# Fitting a nanobody to a TfoX N-terminal domain

The nanobody in these trials covered a surface of strands and loops on a TfoX N-terminal domain-containing protein from Hyphomicrobiales. Aromatic and methionine side chains formed much of that surface, with lysines around them. Every structure and binding effect described here was computed, and none was measured.

Target sequence: MPDRTELEDLFRPFGPVAIKRMFGGHGIYADGLMFALEASGEVYLKVDAESLPRFEAENLPPFVYETKHGQKHSMSYHLLPAAAYDDDDVLKHWARLALEAAYRAAGAKAGKARPKTAAAKKAPAKKVPAKKAPPKKR

Starting nanobody: EVQLQASGGGLVQAGGSLRLSCAASRSLFELFGMGWYRQAPGKQRELVASINILGYATYPDSVKGRFAISRDNAENTVYLQMNSLKPEDTAVYYCNTIDFDGNEFWGQGTQVTVSS

Residues are numbered sequentially along each chain, without an antibody numbering scheme. All mutations were in the binder, and each trial was built on the baseline, the best design up to that point.

## CDR3 and target Tyr29

The p.Gly102Ser variant, built from the starting design, was predicted to be a far weaker binder. Gly102 in CDR3 had hydrogen-bonded through its backbone to target Tyr29, but with serine the model found no reliable binding arrangement. Glycine tolerates tight spaces and unusual backbone angles, and the loop may have needed either property.

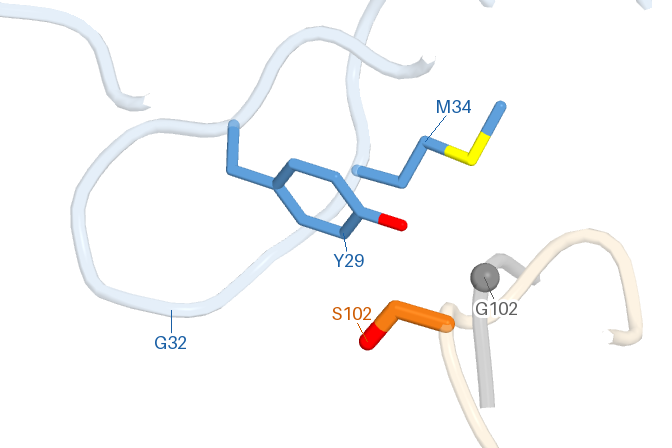
The p.Gly102Ser site beside target Tyr29, Gly32 and Met34, with the old residue in gray, the new side chain in orange and target residues in blue. The close-ups each come from a single predicted structure, whose polar contacts are dashed; a bond that most other predictions lack is treated as absent in the text.

Per the model, combining p.Gly33Phe, p.Phe100Met and p.Gly102Met lowered affinity sharply. Gly33 in CDR1 had grazed target Phe23, while Phe100 in CDR3 had rested on target Met75 and made a backbone hydrogen bond to target Tyr77. The variant could not be placed with confidence. Losing Gly102 may have been enough, although the other mutations could have contributed.

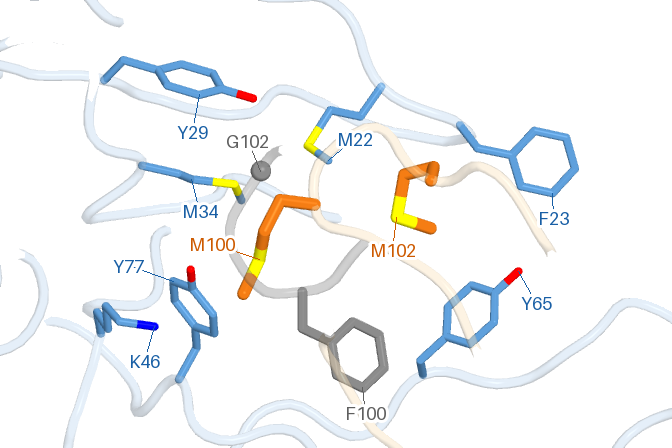
The p.Phe100Met and p.Gly102Met sites with target residues including Tyr29, Met34, Lys46 and Tyr77.

## The aromatic surface around target Phe23 and Tyr65

With p.Phe29Ile, p.Gly35Asp and p.Ile98Val, predicted binding improved. In CDR1, Ile29 kept the backbone hydrogen bond to target Tyr65 but leaned on target His73 instead of Tyr65 and Thr67. Asp35 reached target Phe23, which glycine had only brushed, and Val98 in CDR3 preserved the packing on target Met22 and Phe23.

Fuller coverage of Phe23 may have helped offset two CDR2 losses: the hydrogen bond from Asn52 to that residue's backbone, and the contact of Leu54 with target Phe63. No single mutation could be credited, and all three entered the baseline.

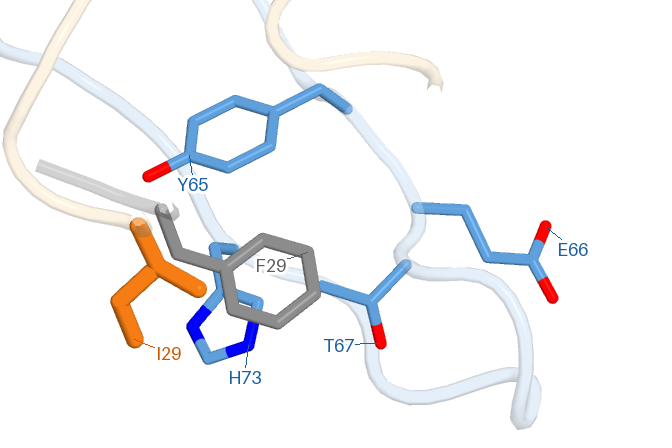
The p.Phe29Ile site with target Tyr65, Glu66, Thr67 and His73.

The computed affinity of the variant carrying p.Ser50Asn, p.Ile53Leu and p.Asn103Thr sank below the baseline. In CDR2, residue 50 still skimmed target Phe23 and residue 53 still lay against target Tyr65. Residue 103 in CDR3 remained marginally in touch with target Lys109. These unchanged contacts did not explain the decline.

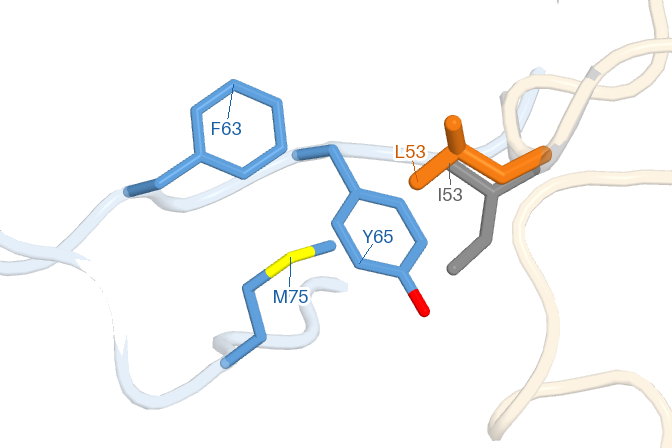
The p.Ile53Leu site with target Phe63, Tyr65 and Met75.

After p.Phe32Leu, p.Ile51Pro and p.Asn52Val, modelled binding was greatly reduced. Phe32 in CDR1 had contacted target Met22, Phe23, Met34, Leu37 and Met75, whereas leucine missed Met22 and Leu37. Pro51, like the isoleucine before it, hardly met the target, and Val52 gave up the packing of Asn52 on target Phe23. The binder shifted, and its Phe100 left target Tyr65. Proline restricts the backbone and removes an amide hydrogen, so it may have distorted CDR2.

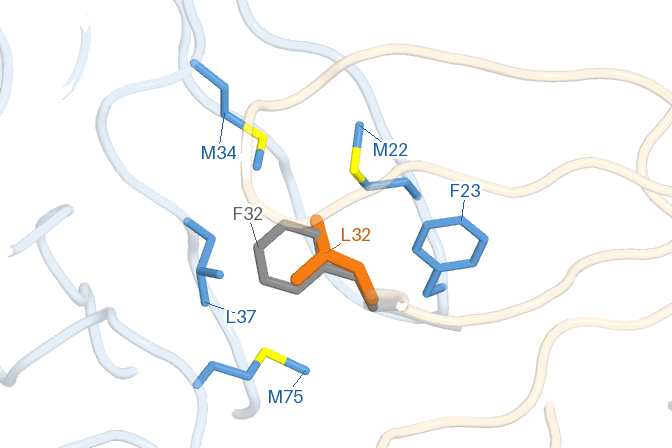
The p.Phe32Leu site with target Met22, Phe23, Met34, Leu37 and Met75, the old binder overlaid on the new pose.

For p.Ile53Phe alone, the prediction was a decline from the baseline. Isoleucine had sat on target Tyr65, but the larger ring settled against target Leu37, Ala39 and Phe63, and the binder moved. Its Phe100 gained contacts with target Leu37, Lys46 and Tyr77 while losing Tyr65. Ile29 lost its hydrogen bond to target Tyr65, and Phe32 left target Met75. The new contacts apparently did not repay the loss of the old ones.

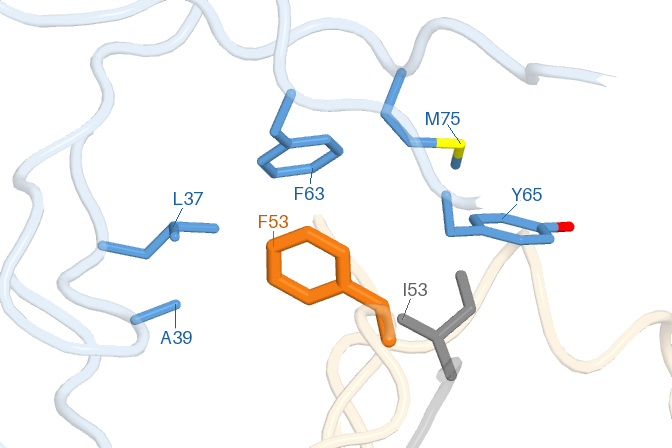
The p.Ile53Phe site with target Leu37, Ala39, Phe63, Tyr65 and Met75.

A variant with p.Ile29Ser, p.Phe32Trp and p.Gly33Asn was expected to bind far more weakly than the baseline. No dependable complex emerged. Serine removed the hydrocarbon that had met target His73, while tryptophan and asparagine added bulk near target Phe23. Either lost packing or crowding could have been responsible.

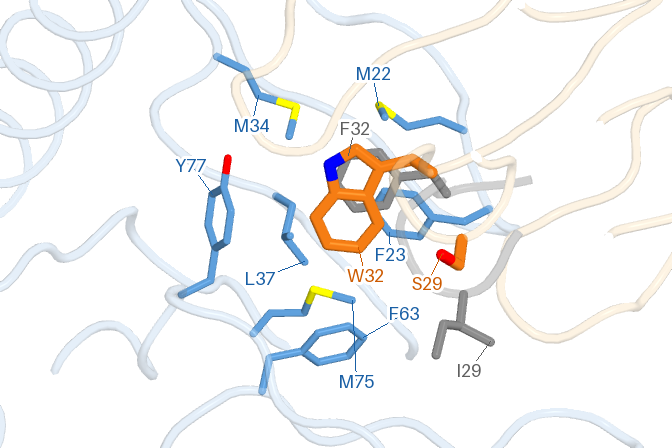
The p.Phe32Trp and p.Ile29Ser sites with target residues including Phe23, Met34, Phe63 and Met75.

According to the model, p.Phe32Leu by itself raised affinity. Leucine again held target Phe23, Met34 and Met75 while releasing Met22 and Leu37. Fewer contacts did not explain a gain, though a smaller, flexible side chain may have fitted this greasy patch more comfortably. The result also pointed to the CDR2 mutations as the likely trouble in the earlier combination. Leu32 joined the baseline.

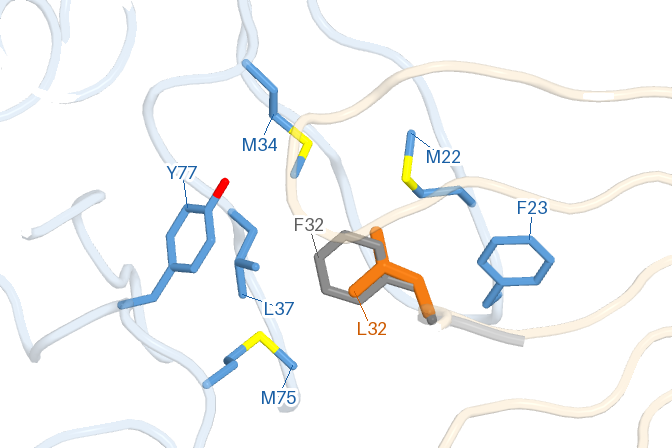
The p.Phe32Leu site with target Met22, Phe23, Met34, Leu37, Met75 and Tyr77.

## The lysine rim and neighboring loop contacts

For the variant with p.Thr58Asn, p.Asn96Tyr and p.Asn103Glu, computed binding improved. Residue 58 in CDR2 had no lasting target contact before or after. At the base of CDR3, Tyr96 packed against target Phe23, where asparagine had made no stable contact. Glu103 turned a glancing approach to target Lys109 into a salt bridge.

Aromatic packing and charge pairing were both plausible sources of the gain, which came despite Phe100 losing target Tyr65. Their shares could not be separated, and all three mutations were carried forward.

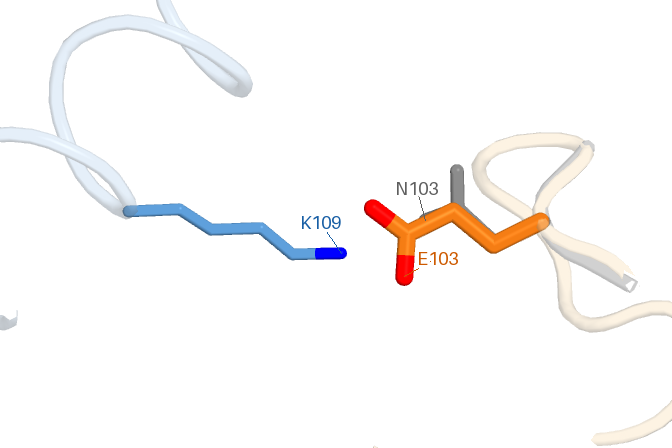
The p.Asn103Glu site with target Lys109, the old binder overlaid on the new pose.

With p.Leu32Ile, p.Gly33Leu and p.Leu54Ile, predicted affinity fell far below the baseline. Leu32 had nestled against target Phe23, Met34 and Met75, and Leu54 against target Tyr65, but the variant had no trustworthy placement. Isoleucine branches closer to the backbone and might have fitted poorly. Every replacement of Gly33 had also ended this way, although always alongside other mutations.

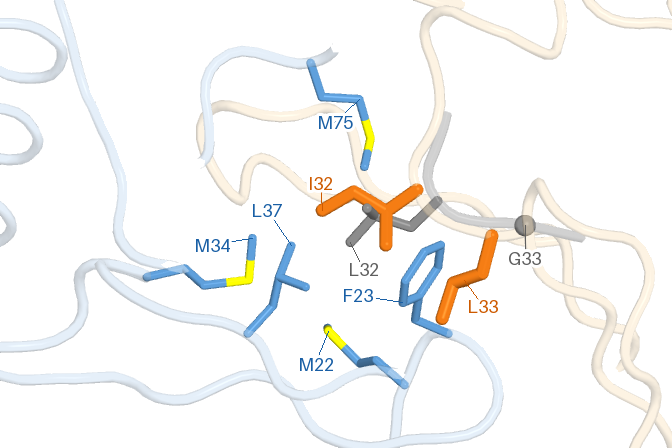
The p.Leu32Ile and p.Gly33Leu sites with target Met22, Phe23, Met34, Leu37 and Met75.

Modelled binding after p.Gly102Arg was much reduced. The complex became too uncertain to show whether the backbone hydrogen bond to target Tyr29 survived. Because small, neutral serine had fared similarly, the loss of glycine was a likelier cause than the positive charge alone.

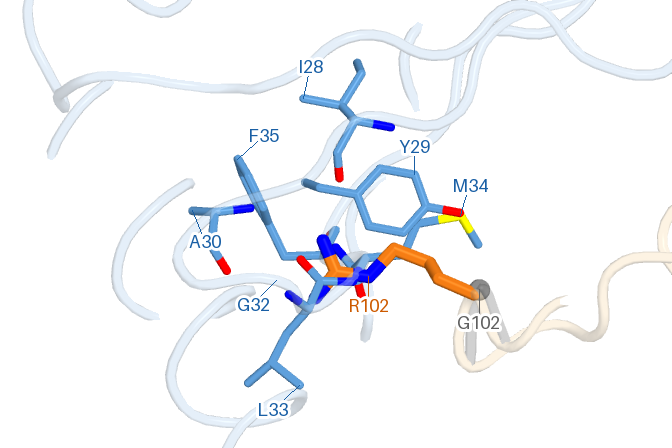
The p.Gly102Arg site with target residues including Tyr29, Gly32 and Met34, the variant overlaid on the earlier design's pose.

The prediction for p.Val98Thr, p.Asp99His and p.Glu104Asp, all in CDR3, was a steep decline. Thr98 still met target Met22 and Phe23, and Asp104 still paired with target Lys20. His99 lost the faint contacts of aspartate with target Met34 and Lys109. The binder shifted, bringing Ile29 onto target Tyr65 but breaking the salt bridge between Asp101 and target Lys46. That broken pair, a hydroxyl on a greasy surface or the shorter reach of Asp104 might each have mattered.

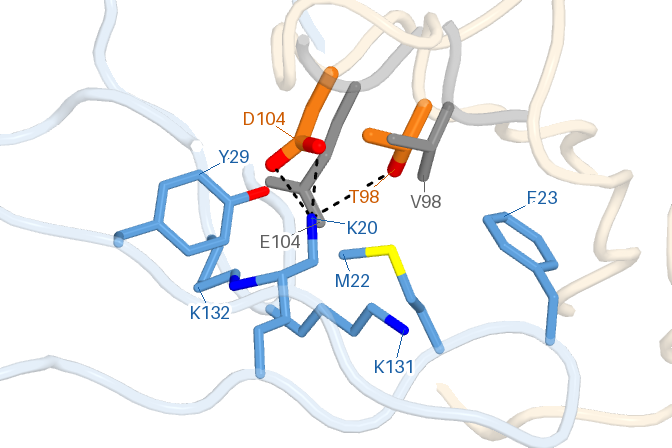
The p.Val98Thr and p.Glu104Asp sites with target residues including Lys20, Met22 and Phe23.

The p.Gly102Asp variant was a far weaker binder than the baseline in the model. Aspartate both hydrogen-bonded to target Tyr29 and packed on it, but the binder was displaced. Its Tyr56 gained target Ser40, and Phe100 gained target Lys46 and Phe63. Meanwhile, Ile29 lost target Tyr65 and His73, and Leu32 lost target Met75. Accommodating a side chain at position 102 seemed to cost CDR1 much of its hold.

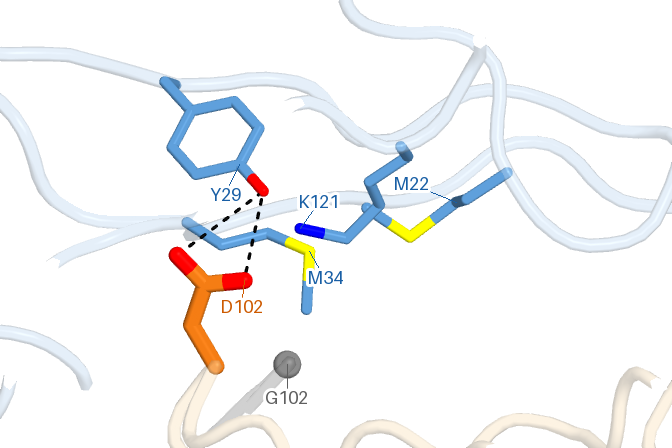
The p.Gly102Asp site with target Met22, Tyr29, Met34 and Lys121.

Per the model, p.Asp99Asn left affinity about the same, and the baseline was retained. Both side chains only skirted target Met34 and Lys109. Aspartate had formed no salt bridge here, which probably explained why its charge was dispensable.

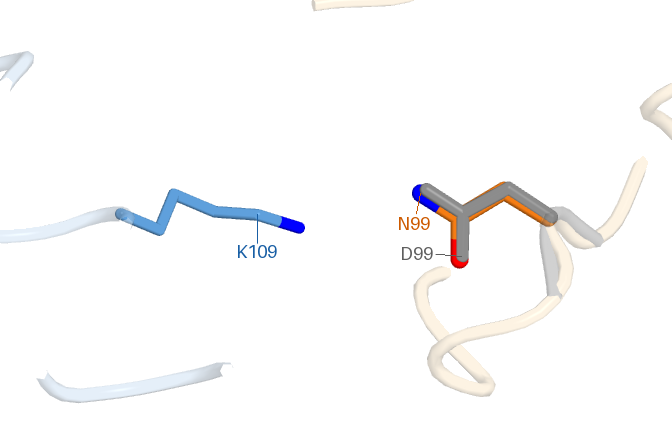
The p.Asp99Asn site with target Lys109.

With p.Ile29Leu, p.Ser50Asp and p.Ile51Thr, predicted binding deteriorated. Leu29 kept the hydrogen bond to target Tyr65 and the packing on target Thr67 and His73 that isoleucine had in this baseline. Residues 50 and 51 stayed at the fringe of target Phe23. As the binder shifted, Asn52 and Tyr56 gained contacts with that residue, and Leu54 replaced Ile53 on target Phe63. The contacts offered no clear reason for the decline.

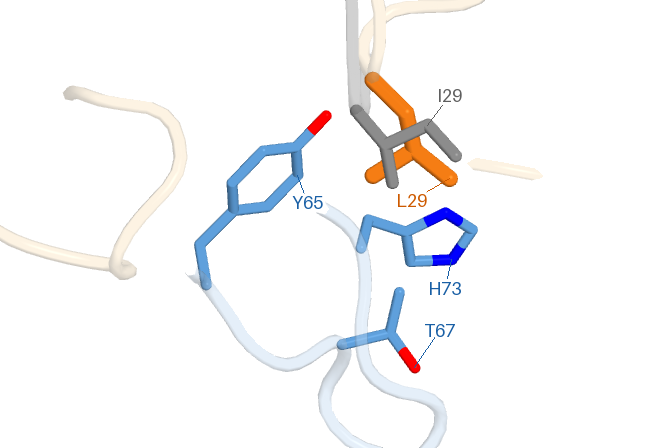
The p.Ile29Leu site with target Tyr65, Thr67 and His73.

## The whole interface

The best design carried p.Phe29Ile, p.Phe32Leu, p.Gly35Asp, p.Thr58Asn, p.Asn96Tyr, p.Ile98Val and p.Asn103Glu. It was predicted to bind far better than the starting nanobody, with a confidently modelled interface.

Final nanobody: EVQLQASGGGLVQAGGSLRLSCAASRSLIELLGMDWYRQAPGKQRELVASINILGYANYPDSVKGRFAISRDNAENTVYLQMNSLKPEDTAVYYCYTVDFDGEEFWGQGTQVTVSS

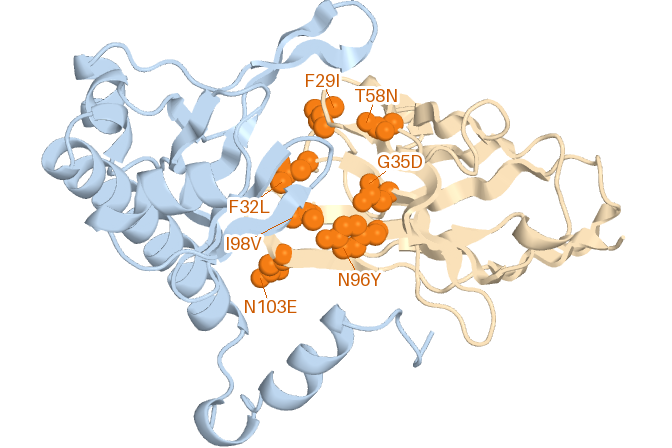
The final complex, with the target in pale blue, the binder in pale orange and side chains that differ from the start as orange spheres.

The predictions favored close coverage of target Phe23, provided by binder Leu32, Asp35, Asn52, Tyr96 and Val98. They also favored moderately sized aliphatic side chains on the hydrophobic surface: leucine at 32, and isoleucine at 29 and 53 near target Tyr65. Binder Leu54 added packing on that tyrosine, while Phe100 rested on target Met75.

At the rim, the favored design paired acids with lysines: binder Asp101 with target Lys46 and Lys109, Glu103 with Lys109, and Glu104 with Lys20. Binder position 99 did not appear to need a charge.

The predictions argued most firmly against replacing binder Gly102. With less certainty, they also disfavored side chains at 33 and proline at 51. Extra contacts bought by moving the binder, as with phenylalanine at 53, brought no predicted benefit, so the model favored adding packing and salt bridges while leaving the backbone hydrogen bonds to target Tyr29, Tyr65 and Tyr77 in place.